# Side-chain preferences of a nanobody designed against PqqD

The target is pyrroloquinoline quinone (coenzyme PQQ) biosynthesis protein D, or PqqD, a small bacterial protein. The site is largely helical, with neighbouring loops and strands, and combines hydrophobic and polar side chains. The binder is a 118-residue nanobody with three binding loops, CDR1 to CDR3.

Target sequence: MTASTQDLARPTLHRTFRLQWEASQQSWVLLYPEGMVTLNDSAAAILQRCDGSHTLDMLIDDLQAAFGVQGIAPEVHAFVKHAIERGWLV

Starting nanobody: EVQLVESGGGLVQPGGSLTLSCAASGSISSLNDMAWYRQAPGKKRELVAGISFIDRTNYADSVKGRFTISRDNAKNSVYLQMNSLRAEDTAVYYCAVLSIISQRPSHWGQGTLVTVSS

A model of the two together, with the target as the first chain:
Amino acid sequence: MTASTQDLARPTLHRTFRLQWEASQQSWVLLYPEGMVTLNDSAAAILQRCDGSHTLDMLIDDLQAAFGVQGIAPEVHAFVKHAIERGWLV
Amino acid sequence: EVQLVESGGGLVQPGGSLTLSCAASGSISSLNDMAWYRQAPGKKRELVAGISFIDRTNYADSVKGRFTISRDNAKNSVYLQMNSLRAEDTAVYYCAVLSIISQRPSHWGQGTLVTVSS
């Protein structure tokens, strides 16, 4: 059972998933009991910060500062909404 | 809306070099990966090179060591330096923006033709 997308103040990776670097693929992967998902760098960067310590605004600010990027809020919101709907985040 | 405009295509001899440019306009997030694809006559469109928002690159095996993708975020542009060109590199080259969610192309340019011929 996943929480509503509107209810998550500080998104956290669901305990059934594990974020892991796969050296053989040179990519981050999201592992779960039935398989894995290969992540691009931006998806991985967002999910790495979904540890319960960030609101979306804090996560966006952190990404912008860490990588020198701007204008990312719409994409971060869309990705987090998608991840919540998939059950990746609680 | 997103618009992608490729330029720099043309006729070049085998062994020659060419630089393709792709200027992006509209609402593109700095988090989107960008890529070059190509489509030769009678073939499916294939990935040539990709670049992530942190400038990690990947290349099709057929172009490794010859092609270099790069990105200039200040100009909202991506480039493909093509060296040691071969006849089999002849194709229409397309710039693409990759969706963060699907990780597949969501927007395409119109394409620029590269012809490698004696």

All structures and binding effects described here come from prediction rather than measurement. Each mutant is compared with its parent, the best design up to that point. Numbering is sequential along each chain, not by an antibody scheme, and residues belong to the nanobody unless marked as the target's.

## Serine 30 to proline, phenylalanine 53 to leucine, serine 102 to asparagine, glutamine 103 to glycine

Swapped into the starting design, these mutations boost predicted binding, and the mutant becomes the parent. In CDR1, Pro30 gives up a hydrogen bond to the backbone of target Gln70 but extends its packing from target Val69 to Ile72. In CDR2, Leu53 keeps target Ser42 and Phe67 while releasing Asp41 and Ala45, and Arg56 now rests against target Trp21.

In CDR3, position 102 remains unengaged, and Gly103 loses all of glutamine's contacts with target Thr38, Leu39 and Asn40. Better hydrophobic fit may outweigh these losses, although no single mutation can be credited.

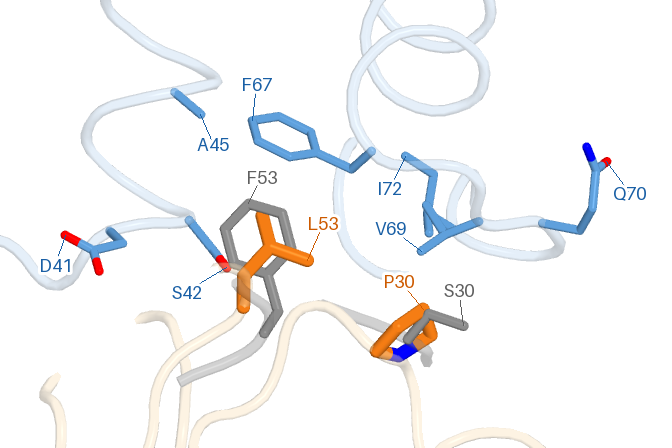
Phenylalanine 53 to leucine and serine 30 to proline (old side chains gray, new orange) near target Phe67, Val69 and Ile72 (blue). Each close-up shows one of several predicted models, with close polar atoms joined by dashes; only those that persist from model to model count as bonds in the text.

## Proline 30 to alanine, serine 99 to asparagine, isoleucine 101 to valine, arginine 104 to glutamate

Predicted binding by this mutant trails far behind the parent's. Ala30 retains target Val69 but no longer reaches Ile72. Val101 still meets target His82, Asn99 grazes target Asn40, and position 104 stays out of contact. Ile100 exchanges packing on target Ala43 for a backbone hydrogen bond to target Asn40. These modest shifts do not readily explain so large a decline.

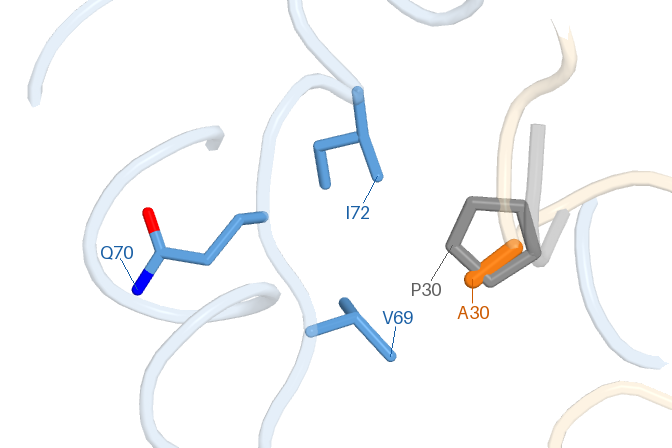
Proline 30 to alanine, beside target Val69, Gln70 and Ile72.

## Proline 30 to serine, methionine 34 to valine, aspartate 55 to glycine, isoleucine 100 to leucine

Given these mutations, binding is expected to be greatly diminished. Ser30 loses target Ile72, while Leu100 in CDR3 keeps target Ser42, Glu75 and Phe79 but loses Ala43. Positions 34 and 55 have no stable target partner before or after. Thinner packing may contribute, as may effects on the nanobody's own conformation.

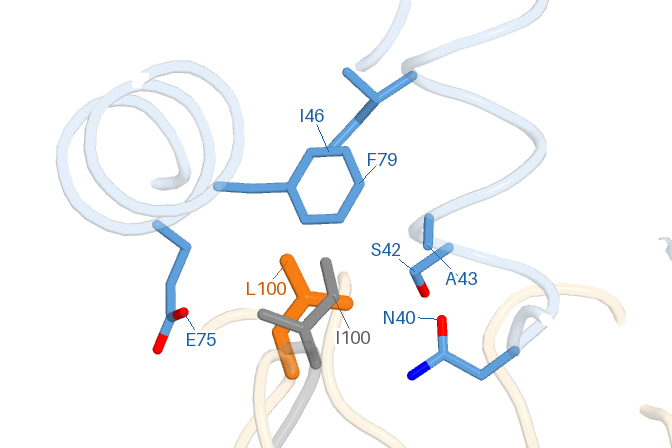
Isoleucine 100 to leucine, among target Ser42, Ala43, Glu75 and Phe79.

## Serine 29 to glycine, asparagine 32 to serine, arginine 56 to aspartate

For this mutant, predicted binding deteriorates sharply, and no reliable complex emerges. In the parent, Ser29 lies against target Glu75 and Asn32 hydrogen-bonds to it, while Arg56 touches target Trp21 and forms a salt bridge with target Asp41. Aspartate would turn that attraction into repulsion, a plausible cause that cannot be separated from the CDR1 changes.

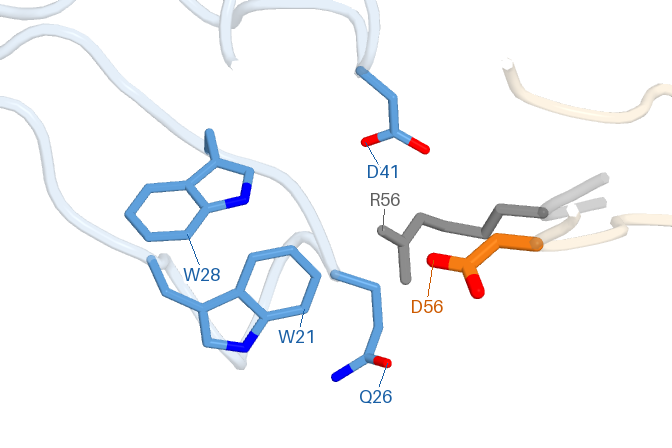
Arginine 56 to aspartate, near target Trp21, Gln26 and Asp41.

## Isoleucine 28 to valine

Taken alone, isoleucine 28 to valine is predicted to leave binding about as tight as the parent's, and the parent is retained. Neither residue makes lasting contact with the target, which probably explains why this CDR1 position tolerates a shorter side chain.

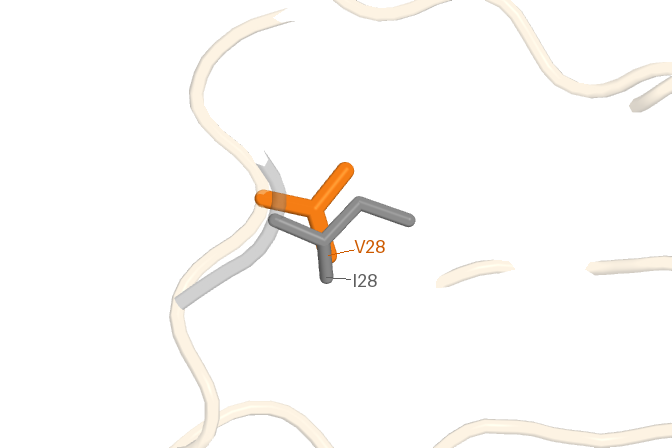
Isoleucine 28 to valine, with no target residue close enough to draw.

## Proline 30 to alanine, leucine 53 to phenylalanine, aspartate 55 to glycine, arginine 104 to glutamate

Introduced into the parent, these mutations impair modelled binding. Phe53 regains target Asp41 and Ala45, whereas Ala30 loses target Ile72. Positions 55 and 104 remain unengaged, and Ile100 again trades target Ala43 for a backbone hydrogen bond to target Asn40. The aromatic ring's wider reach apparently fails to compensate, and may itself be unfavourable.

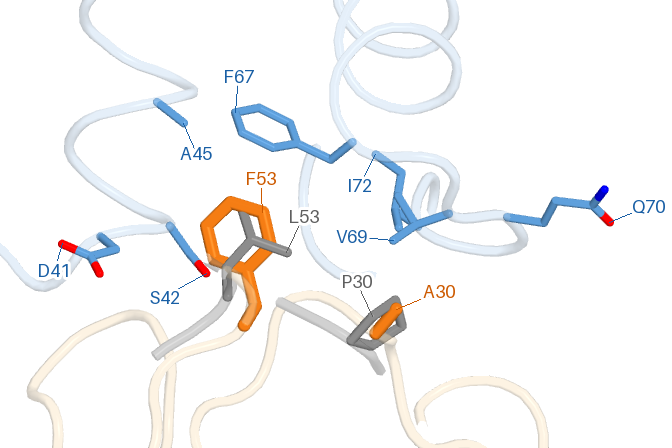
Leucine 53 to phenylalanine and proline 30 to alanine, near target Asp41, Phe67 and Ile72.

## Proline 30 to alanine, leucine 53 to phenylalanine, aspartate 55 to glycine, serine 99 to aspartate

Computed binding by this mutant falls short of the parent's. Ala30, Phe53 and Ile100 behave as in the preceding mutant, and Asp99 only brushes target Asn40. The similar outcomes suggest that the cost lies among the shared mutations at positions 30, 53 and 55.

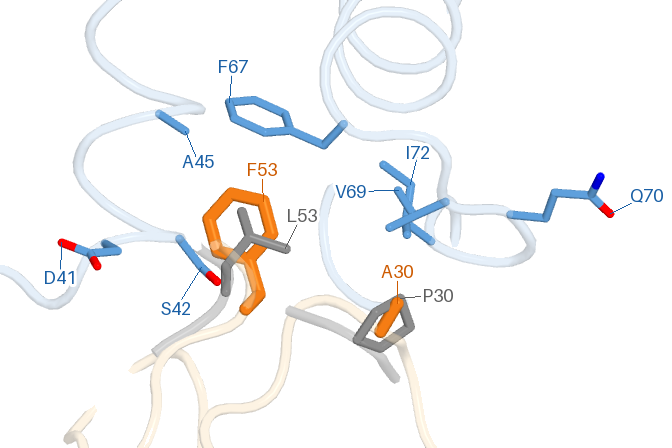
Leucine 53 to phenylalanine and proline 30 to alanine, with target Ala45, Phe67 and Val69.

## Isoleucine 100 to lysine

Given isoleucine 100 to lysine, expected binding is much diminished, and the nanobody cannot be placed with confidence. Ile100 sits against target Ser42, Ala43, Glu75 and Phe79. Despite the nearby glutamate, this partly nonpolar surface seems to reject a long, charged side chain, perhaps because burying it strips away water.

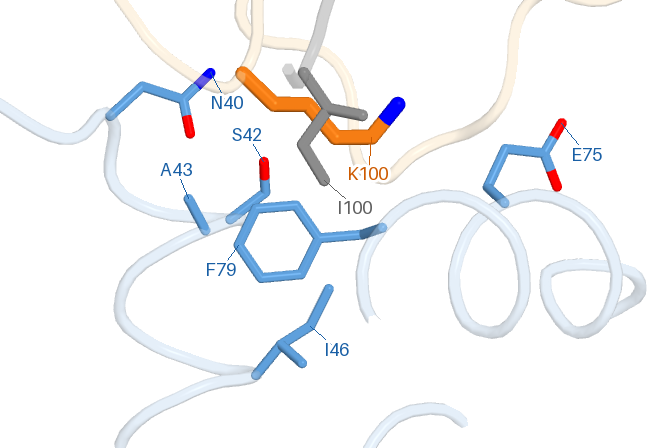
Isoleucine 100 to lysine, among target Ala43, Ile46, Glu75 and Phe79.

## Aspartate 33 to threonine, arginine 56 to lysine, isoleucine 101 to leucine

For this mutant, modelled binding deteriorates severely. Thr33 loses a marginal contact with target Asn40. Lys56 preserves the salt bridge to target Asp41 and bonds to the backbone of target Gln26, but leaves target Trp21. Leu101 meets target Phe79 as well as His82, and the Ile100 backbone bonds to target Asn40.

With gains alongside losses, the contacts offer no clear explanation. Arginine's flat guanidinium group may supply packing that lysine cannot.

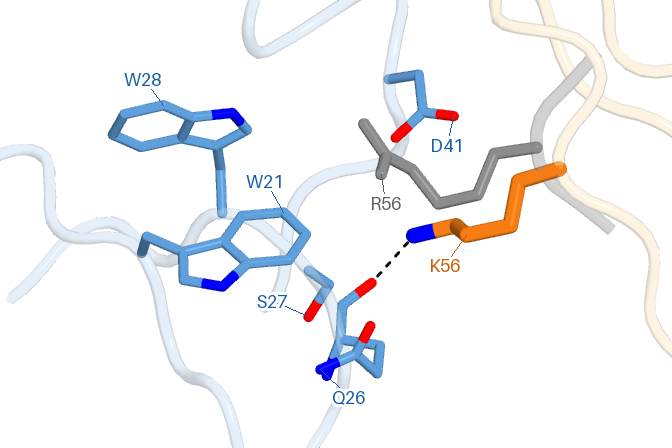
Arginine 56 to lysine, near target Trp21, Gln26 and Asp41.

## Proline 30 to leucine, leucine 31 to threonine, isoleucine 54 to lysine, arginine 56 to isoleucine

Taken together, these mutations give a nanobody predicted to bind far less tightly, with no dependable bound arrangement. In the parent, Pro30 and Leu31 cover target Ser42, Val69, Ile72 and Glu75, and Ile54 lies on target Asp41 and Phe67. Making positions 31 and 54 polar while removing the Arg56 salt bridge probably disrupts both loops' hold.

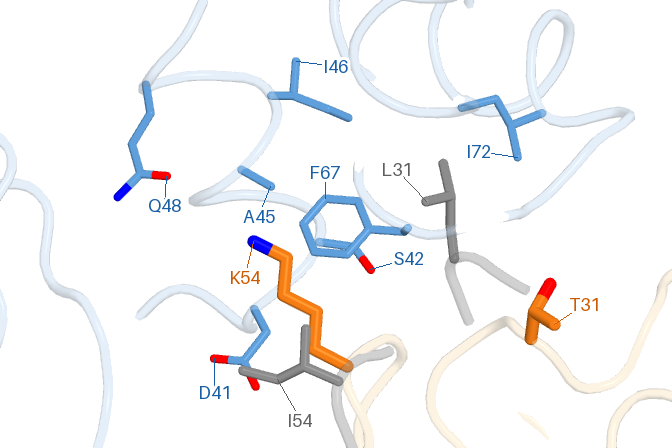
Leucine 31 to threonine and isoleucine 54 to lysine, overlaid on the parent's pose near target Asp41, Phe67 and Ile72.

## Glycine 103 to leucine

Swapped into the parent, glycine 103 to leucine boosts predicted binding and is carried forward. Where glycine has no stable contact, Leu103 lies along target Thr38, Leu39 and Asn40. The Leu31 backbone also gains a hydrogen bond to target Asn40. Leucine plausibly helps by covering a stretch of strand and loop that glycine leaves bare.

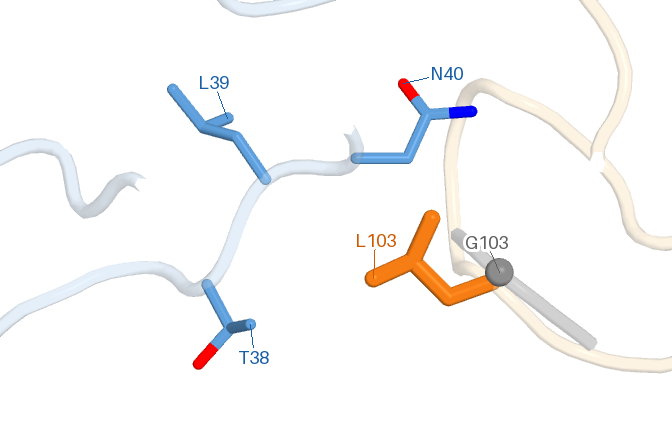
Glycine 103 to leucine, beside target Thr38, Leu39 and Asn40.

## Leucine 31 to isoleucine

With leucine 31 to isoleucine, predicted binding trails that of the new parent. Ile31 keeps the packing against target Ser42, Ile72 and Glu75 and the backbone hydrogen bond to target Ser42, but loses the one to target Asn40. Branching closer to the main chain may displace the loop enough to break it.

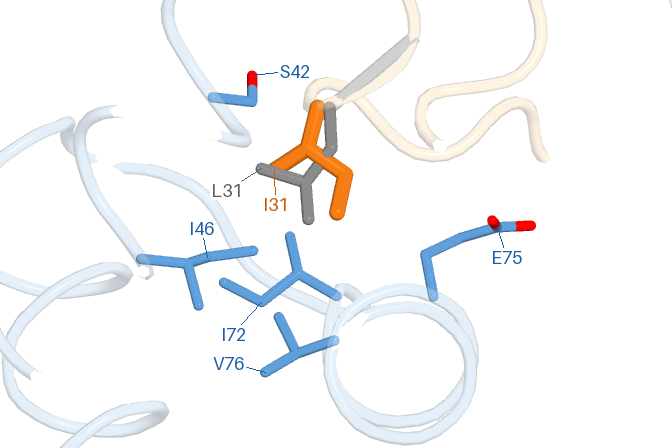
Leucine 31 to isoleucine, among target Ser42, Ile72 and Glu75.

## Arginine 56 to tyrosine

Given arginine 56 to tyrosine, binding is expected to be far weaker. The neutral Tyr56 only skims target Asp41, losing both the salt bridge and the contact with target Trp21. Leu53 and Ile100 leave target Ser42, Ile100 engages target Asn40, and Ile101 moves from target His82 to Trp88. Such widespread effects from one mutation suggest that Arg56 helps orient the whole nanobody.

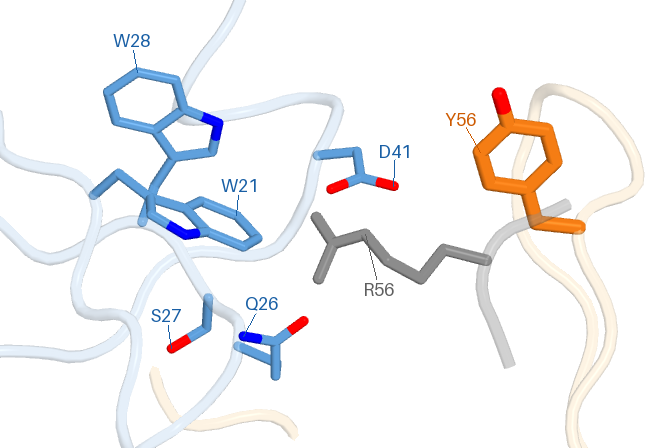
Arginine 56 to tyrosine, near target Trp21, Trp28 and Asp41.

## Proline 30 to serine, aspartate 33 to threonine, leucine 53 to phenylalanine, leucine 103 to glycine

For this mutant, computed binding deteriorates. Ser30 exchanges target Ile72 for a hydrogen bond to the target Gln70 backbone, and Phe53 adds target Asp41 and Ala45. Target Asn40 loses its hydrogen bonds with Asp33 and Leu31 but gains one with Ile100, which leaves target Ala43. Gly103 surrenders nearly all of leucine's packing, a likely contributor given the earlier single mutation there.

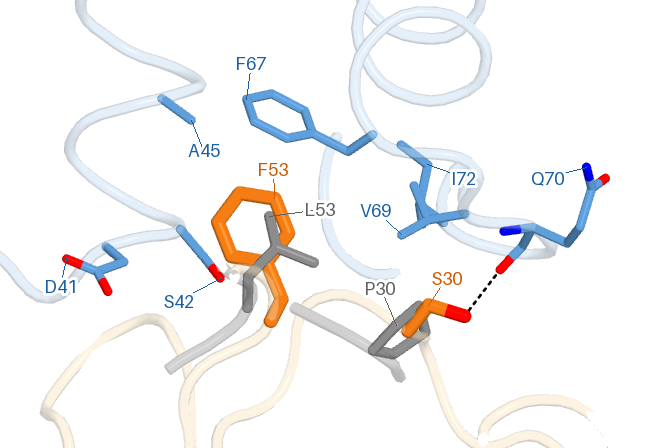
Leucine 53 to phenylalanine and proline 30 to serine, near target Phe67, Gln70 and Ile72.

## Proline 30 to arginine, leucine 31 to tryptophan, isoleucine 54 to proline, isoleucine 100 to leucine

Taken as a whole, this mutant is predicted to bind much less tightly than the parent. Trp31 additionally reaches target Ile46, Leu63, Phe67 and Val76, but loses the backbone bond to target Asn40. Arg30 replaces proline's packing with a hydrogen bond to the target Gln70 backbone. Pro54 loses target Asp41, Leu53 loses target Ser42, and Leu100 shifts from the target helices to target Asn40. The bulky tryptophan may gain its contacts at its neighbours' expense, though its effect is not isolated.

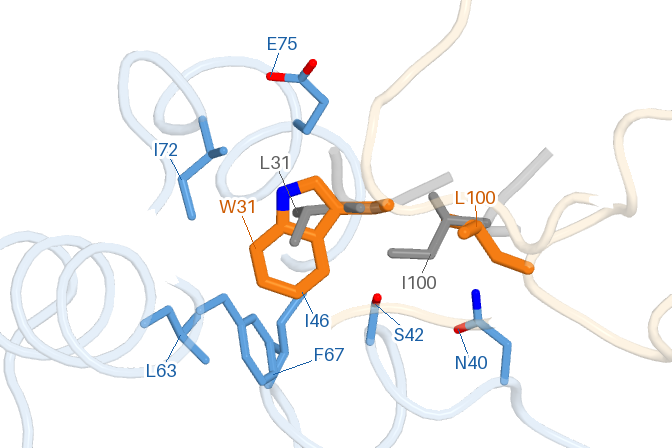
Leucine 31 to tryptophan and isoleucine 100 to leucine, among target Asn40, Ile46, Leu63 and Phe67.

## Isoleucine 28 to valine, leucine 53 to isoleucine, serine 99 to glutamate

Introduced into the parent, these mutations boost predicted binding and are kept. Ile53 retains target Phe67 and exchanges polar target Ser42 for Val69, plausibly a better partner for an aliphatic side chain. Ile100 leaves target Ser42 to pack on target Asn40 and pair with its backbone, while Ile101 moves from target His82 to Phe79.

Neither Val28 nor Glu99 steadily touches the target. Val28 makes little difference alone in an earlier parent, so Ile53 or an indirect effect of Glu99 is the likelier cause.

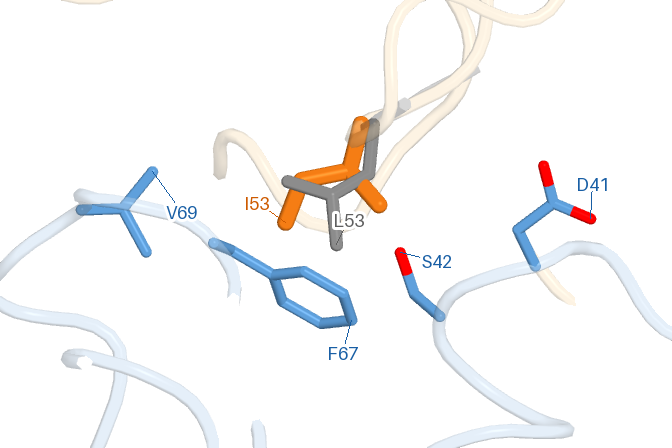
Leucine 53 to isoleucine, near target Ser42, Phe67 and Val69.

## The resulting design and the target's preferences

This last mutant is the best overall, with a confidently modelled interface and far better predicted binding than the starting nanobody. It differs from the start by Val28, Pro30, Ile53, Glu99, Asn102 and Leu103.

Final nanobody: EVQLVESGGGLVQPGGSLTLSCAASGSVSPLNDMAWYRQAPGKKRELVAGISIIDRTNYADSVKGRFTISRDNAKNSVYLQMNSLRAEDTAVYYCAVLEIINLRPSHWGQGTLVTVSS

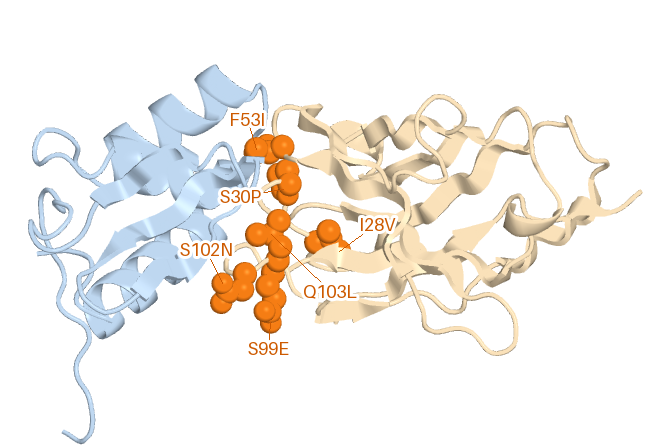
The final complex, with the target pale blue, the nanobody pale orange and side chains that differ from the start as orange spheres.

The predictions favour aliphatic packing around a few polar anchors. Single mutations support arginine at 56, against target Asp41 and Trp21; leucine at 31, against target Ser42, Ile72 and Glu75; isoleucine at 100, near target Phe79; and leucine at 103, over target Leu39 and Asn40.

Combined mutations give weaker support to proline at 30 and isoleucine at 53 and 54, which together cover target Phe67, Val69 and Ile72. Hydrogen bonds complete the modelled interface, joining Leu31, Asp33 and Ile100 to target Asn40, Ser52 to target Asp41, and Asn102 to target Thr38.

The predictions disfavour replacing Arg56, or placing lysine at 100, isoleucine at 31 or glycine at 103. Aromatic residues at 31 and 53 also warrant caution: they touch more of the target, yet every mutant that introduces one is predicted to bind less well than its parent.